Reshaping a nanobody against ribosomal protein eL30

The surface this nanobody covers is a patch of helices and adjoining loops on eL30, a large ribosomal subunit protein from Methanomicrobia. All structures and binding effects here are model predictions, and experiments might show something different.

Target: MTKAKRVEYADVNRELQKVISDGKVVLGARETKKALRRRDAKLVIHASNCPQSLKYEIKELCEEAGVPIHEYHANSIELGLACGKPYSVASLCVLDTGGTDILRVLASSKVSGSGSDER

Starting binder: QVQLQESGGGLVEAGGSLRLSCLGSGLTDEIQAYGWFRQAPGKEREFVASIILSSGSRNYADSVKGRFTISRDNAKNTVYLQMSSLKPEDTAVYYCAGALDGKAPVWGQGTQVTVSS

Folding the sequences together gives this model.
Amino acid sequence: MTKAKRVEYADVNRELQKVISDGKVVLGARETKKALRRRDAKLVIHASNCPQSLKYEIKELCEEAGVPIHEYHANSIELGLACGKPYSVASLCVLDTGGTDILRVLASSKVSGSGSDER
Amino acid sequence: QVQLQESGGGLVEAGGSLRLSCLGSGLTDEIQAYGWFRQAPGKEREFVASIILSSGSRNYADSVKGRFTISRDNAKNTVYLQMSSLKPEDTAVYYCAGALDGKAPVWGQGTQVTVSS
Repeated sequence: MTKAKRVEYADVNRELQKVISDGKVVLGARETKKALRRRDAKLVIHASNCPQSLKYEIKELCEEAGVPIHEYHANSIELGLACGKPYSVASLCVLDTGGTDILRVLASSKVSGSGSDER
Repeated sequence: QVQLQESGGGLVEAGGSLRLSCLGSGLTDEIQAYGWFRQAPGKEREFVASIILSSGSRNYADSVKGRFTISRDNAKNTVYLQMSSLKPEDTAVYYCAGALDGKAPVWGQGTQVTVSS
């Protein structure tokens, strides 16, 4: 397997930047939970090192709201930087995709699977 | 304690090049990633480029892809931003940031880049 899957992670980061610019995103666990309770959320992303207790809380809220969850391929520092912030982001919530391909690109990344080592 | 200092800014004509440097001092072993950010007058600070130290992974804003390159010299505790094909729209104060696990990020003081048409 080639290293083409790492290029796909660059596509995820590019779409995140677009949704930050053209859509509406809130960063952090508190803001994510608020958006889920208000039913404003379209998508939740959490970092690979998001604490388990936070994952469970958000998962319950997402199931109640019918909101998809995606695990970002890298840790919270990298997710923060992908969102244009130099601080850790354990969880974020997309409220408006702004016409971007974020959902399609995330679905493609999940199919690639980071745990298989096929690359 | 970690400190960052940018240098290399200046006045350059459109189409030109500049190389910015970000020198880290102090407890730089705690930094897990570096980023370059910029802020034009009257605008919000925006992401430009980042490098993850453990993997070497690099990320760029769409507006600078193909023109800017982030790199690191581990021996000098220095991160660089090589800027080429500069445009007047690249005029901004450029900031270096260091991402720390569980702590507030460290920022440099900024260096001015002015691109004349």

Numbering runs sequentially along each chain, without an antibody scheme. At the start, binder Q32, S50 and I52 rest against the target's helical I77, L81 and E78, respectively. Binder F37, A97, P105 and W107 gather around the target's loop residue P86. Each design makes swaps in the reference, the best binder so far.

1. Does A33D+L100R compromise predicted binding relative to the reference? Yes, severely. Binder A33 in CDR1 grazes target I77 and L81, and L100 in CDR3 grazes I77 and S88. The new design cannot be placed reliably, perhaps because charges are costly beside these oily target side chains.

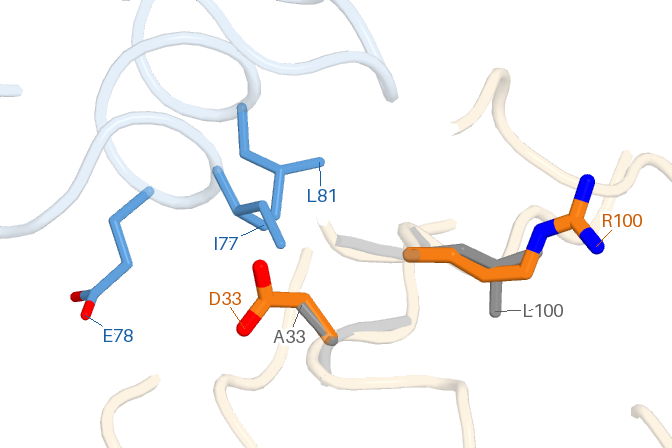
A33D+L100R laid onto the earlier pose near target I77, E78 and L81, with old side chains gray, new ones orange and target residues blue. Each close-up shows one of several predicted models, with close polar atoms joined by dashes; the discussion ignores those that don't recur across predictions.

2. Is I52L+A99P+L100V a help, a hindrance or neither for predicted binding? A hindrance. In CDR2, L52 keeps the contact with target E78. In CDR3, P99 presses on target I77, L81 and P86, where alanine only brushed I77 and P86, while V100 loses a faint touch on S88. These contacts do not readily explain the loss.

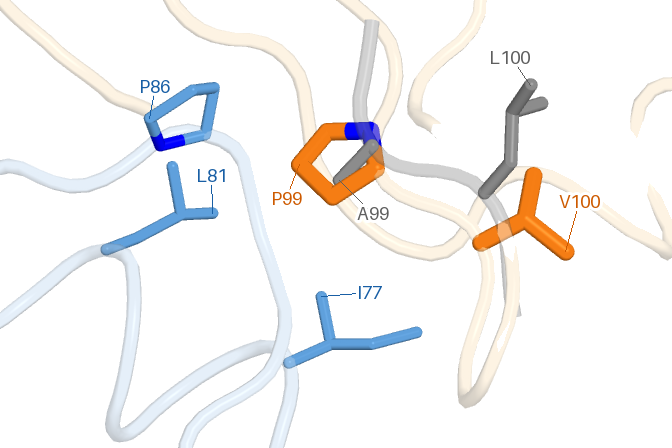
A99P and L100V with target I77, L81 and P86.

3. What is the net effect of S50L+I52T on modelled binding? A large loss. These CDR2 positions lie against target L81 and E78 in the reference, but no dependable arrangement emerges after the swaps. Leucine may crowd a space suited to serine, or threonine may offer too little nonpolar surface.

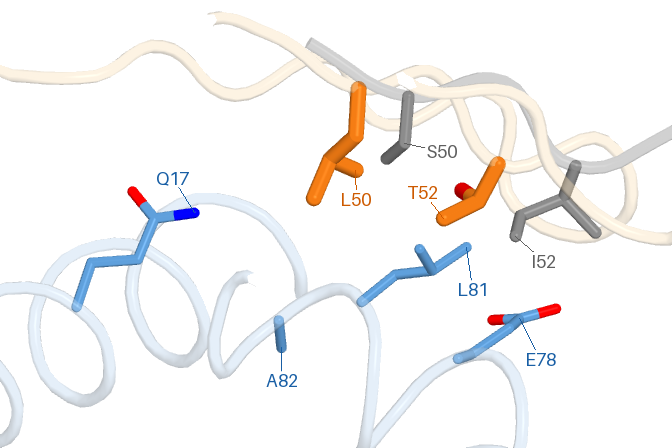
S50L and I52T with target Q17, E78, L81 and A82.

4. Does predicted binding survive A33G+S57R intact? Yes, it improves, and this design becomes the reference. Binder S57 in CDR2 has no lasting contact, whereas the long, positive R57 lies against target Y9 and E78 and forms a salt bridge with E78. G33 gives up a light touch on target I77, and binder I52 gains contact with L81. The arginine is the likelier contributor, though the swaps come together.

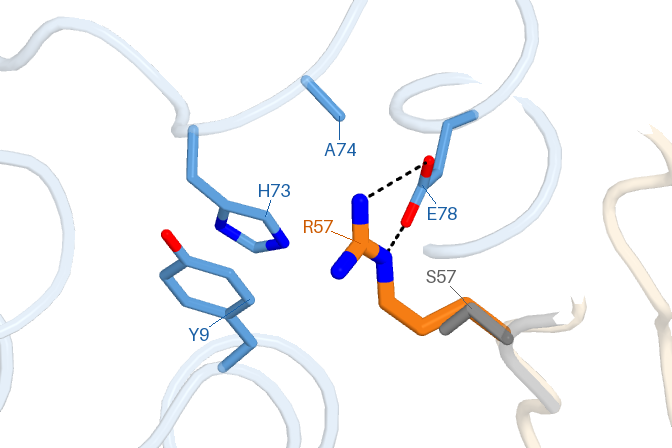
S57R with target Y9, H73, A74 and E78.

5. Will R57S+G102R let the binder engage the target more strongly? No, less strongly, the model predicts. Serine at 57 loses target Y9 and the salt bridge, merely skimming E78. In CDR3, R102 brushes target P51 and S88, where glycine had no stable partner, but this apparently fails to compensate.

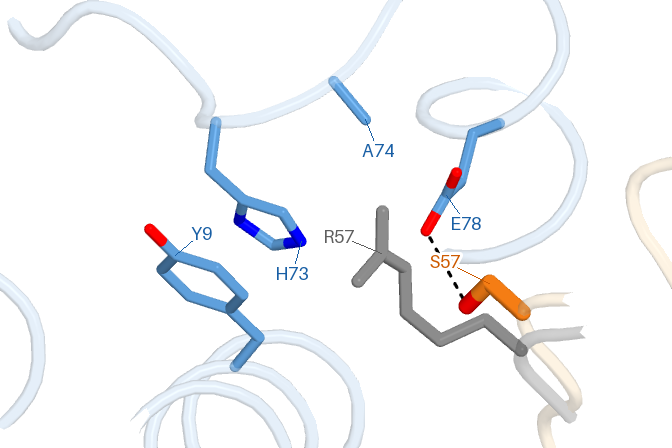
R57S with target Y9, H73, A74 and E78.

6. Does Q32E+R57S reduce the binder's affinity? Yes, predicted affinity falls. E32 in CDR1 rests on target I77 as glutamine did, while S57 again forfeits Y9 and the E78 salt bridge. The repeated loss points toward position 57, although the new charge at 32 may also matter.

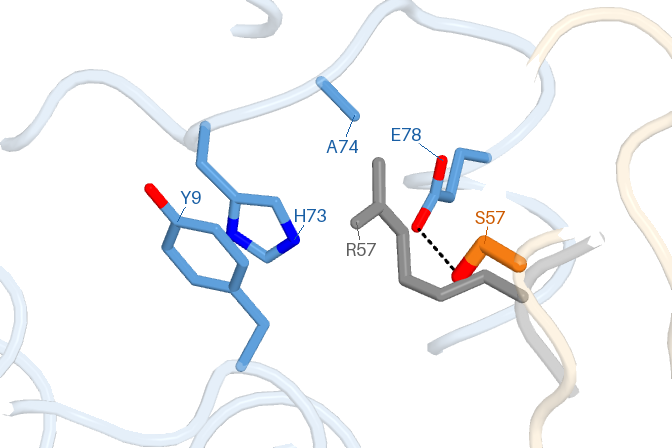
R57S beside target Y9, H73, A74 and E78.

7. Does A99V+D101E compromise modelled binding? No, it is an improvement and becomes the reference. In CDR3, A99 sits against target I77, while the branched V99 also engages L81 and P86, plausibly filling a hydrophobic gap. Position 101 only grazes I77 with either acid. Elsewhere, binder N59 and D62 meet target N13 and R14, and Y60 gains a backbone hydrogen bond to Q17. Binder I52 and A97 ease away from L81 and P86, so the change extends beyond the swapped positions.

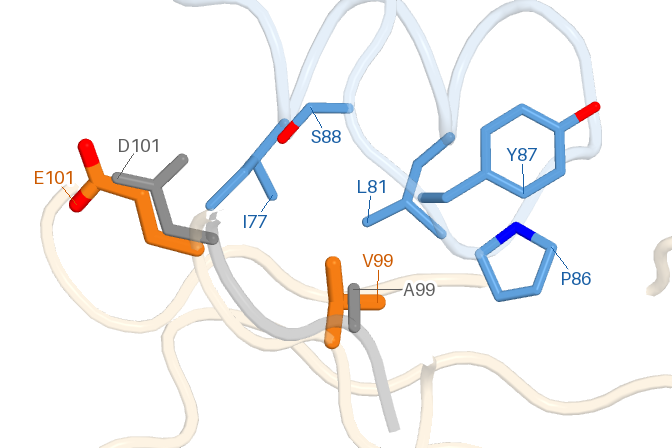
A99V+D101E with target I77, L81, P86, Y87 and S88.

8. What is the verdict on E101D+G102D+A104K for predicted binding? Neither help nor hindrance, so the reference stays. Position 101 still skims target I77, D102 drops glycine's faint touch on S88, and 104 has no steady partner before or after. These CDR3 positions probably tolerate charge because they lie at the margin.

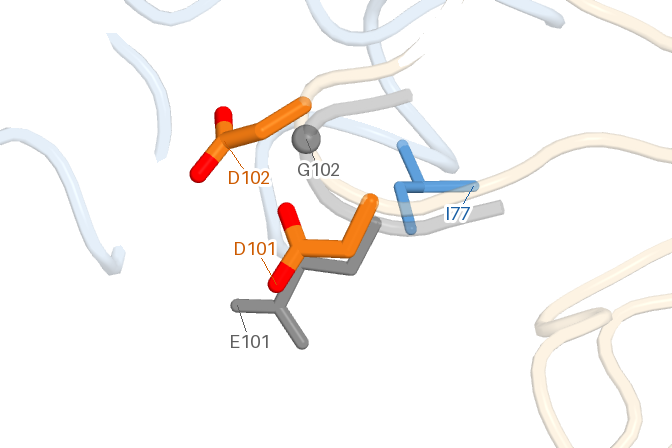
E101D and G102D with target I77.

9. What is the net effect of S54D+R58T+L100F on computed binding? A net gain, and the swaps carry forward. CDR2 positions 54 and 58 stay without lasting contacts, and F100 brushes target I77 as leucine did. The contacts leave this gain unexplained.

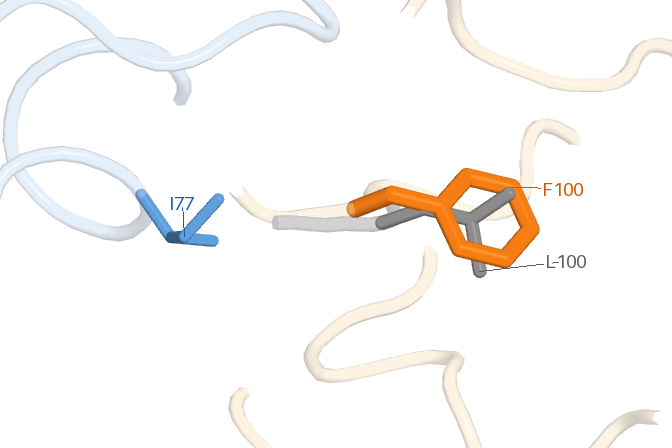
L100F with target I77.

10. Does modelled binding survive R57W+A97W+V99L intact? No, it weakens sharply, with no reliable placement on the target. Tryptophan cannot reproduce R57's salt bridge with target E78. W97 adds much bulk beside target P86, and L99 lengthens a side chain already against I77, L81 and P86. Lost charge pairing and crowding are both plausible causes.

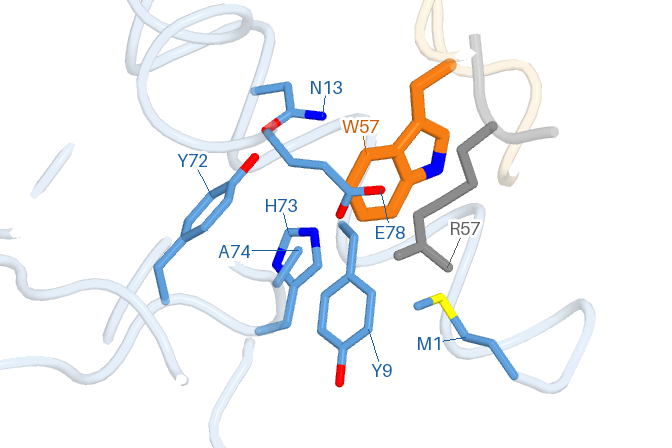
R57W with target M1, Y9, N13, Y72, H73, A74 and E78.

11. Will R57Q+G102Y+P105I let the binder engage more strongly? No, far less strongly in the prediction. Neutral Q57 still meets target E78 but loses the salt bridge and Y9, and Y102 finds no steady partner. In CDR3, I105 adds target Y87 to proline's P86 contact, yet binder D62 loses R14 and a backbone hydrogen bond to Q17. Touching E78 may be a poor substitute for pairing with its charge.

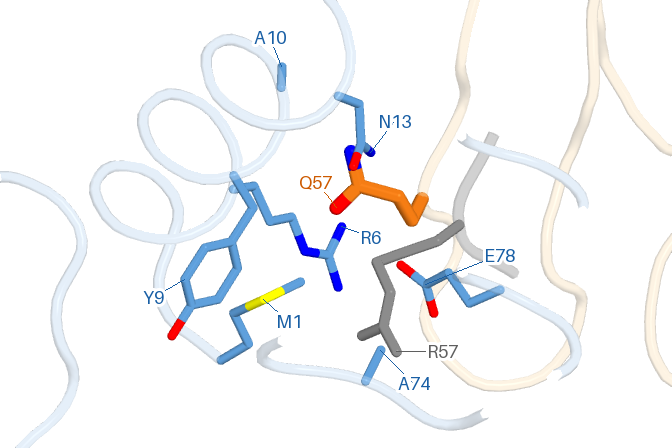
R57Q with target M1, R6, Y9, A10, N13, A74 and E78.

12. Does V99A+F100Y reduce affinity? Yes, computed affinity decreases. The smaller A99 keeps target I77 and P86 but loses L81, while Y100 grazes I77 as phenylalanine did. Binder D62 also loses its hydrogen bond to target Q17. This fits the idea that valine fills useful space, though the tyrosine could contribute.

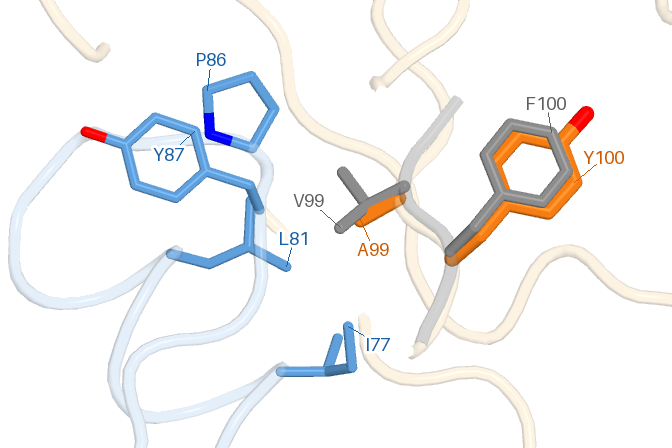
V99A+F100Y with target I77, L81, P86 and Y87.

13. Does S50R+V99I compromise predicted binding? Yes, greatly. Binder S50 and V99 both lie against target L81 in the reference, and with both enlarged the model finds no convincing fit. A long, charged arginine there seems the harsher change, but isoleucine may also crowd the site.

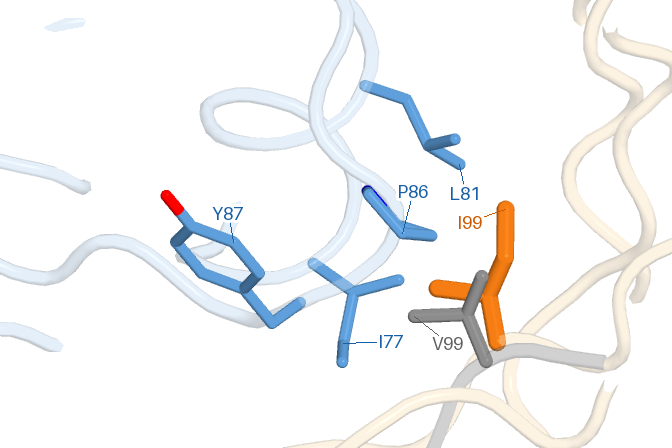
V99I laid onto the earlier pose, with target I77, L81, P86 and Y87.

14. Is I52V+P105L a help, a hindrance or neither for modelled binding? A major hindrance, and the binder's placement becomes uncertain. Valine shortens the side chain resting on target E78. Leucine replaces the proline against target P86, whose rigid ring may help hold CDR3 in shape.

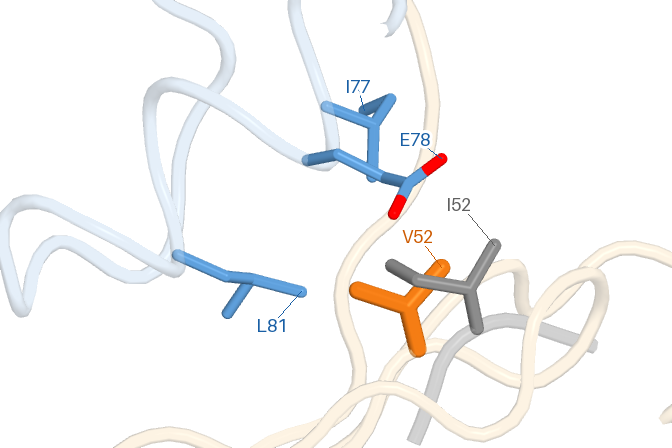
I52V with target I77, E78 and L81.

15. What is the net effect of F100M+P105L on predicted binding? A large loss. M100 skims target I77 as phenylalanine did. L105 keeps target P86 and adds Y87, and binder F37 gains K85, but D62 loses its hydrogen bond to Q17. As with I105, the longer reach may come at the cost of seating the binder differently.

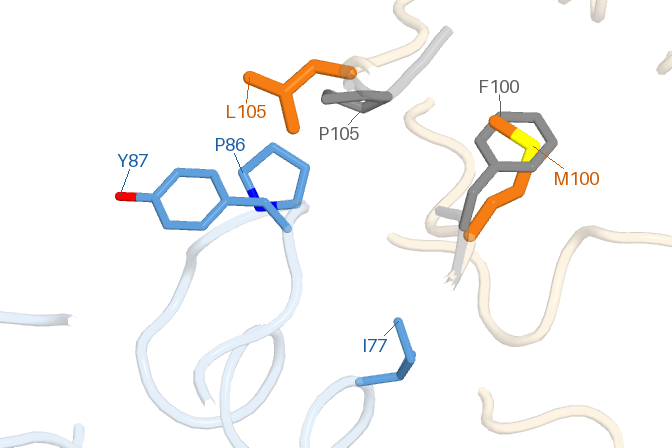
F100M+P105L with target I77, P86 and Y87.

16. Does computed binding survive I52N+P105Y intact? No, it weakens greatly, and no trustworthy complex emerges. Asparagine removes the nonpolar surface against target E78, while tyrosine puts a bulky ring where proline met P86. Either could disrupt the fit.

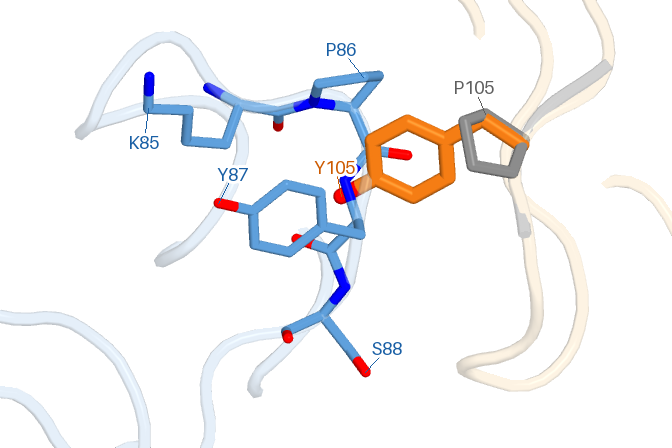
P105Y laid onto the earlier pose, with target K85, P86, Y87 and S88.

The best binder is design 9, which carries A33G+S54D+S57R+R58T+A99V+L100F+D101E. Its predicted binding is far better than the starting design's, with moderate confidence in the interface.

Final binder: QVQLQESGGGLVEAGGSLRLSCLGSGLTDEIQGYGWFRQAPGKEREFVASIILDSGRTNYADSVKGRFTISRDNAKNTVYLQMSSLKPEDTAVYYCAGVFEGKAPVWGQGTQVTVSS

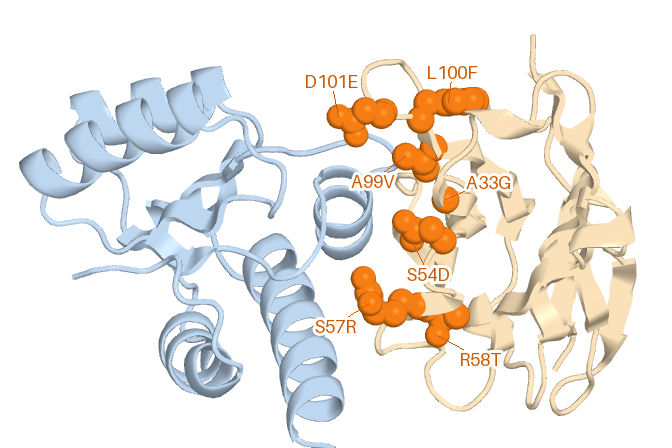
The whole final complex, with the target pale blue, the binder pale orange and side chains that differ from the start as orange spheres.

For this target, the predictions favor a close nonpolar fit over I77, L81 and P86, with a salt bridge alongside. On the binder, that means compact valine at 99, arginine at 57 against target Y9 and E78, small serine at 50, isoleucine at 52 and proline at 105. Binder Q32 covers target I77, framework F37, F47 and W107 cover G84 and P86 between them, and N59, Y60 and D62 meet N13, R14 and Q17.

The predictions disfavor losing the positive charge at 57, adding bulk at 50, 97 or 105, replacing I52, and charging 33 and 100 together. Binder positions 101, 102 and 104 appear more forgiving. Every design combines swaps, so each preference for a single residue remains an inference.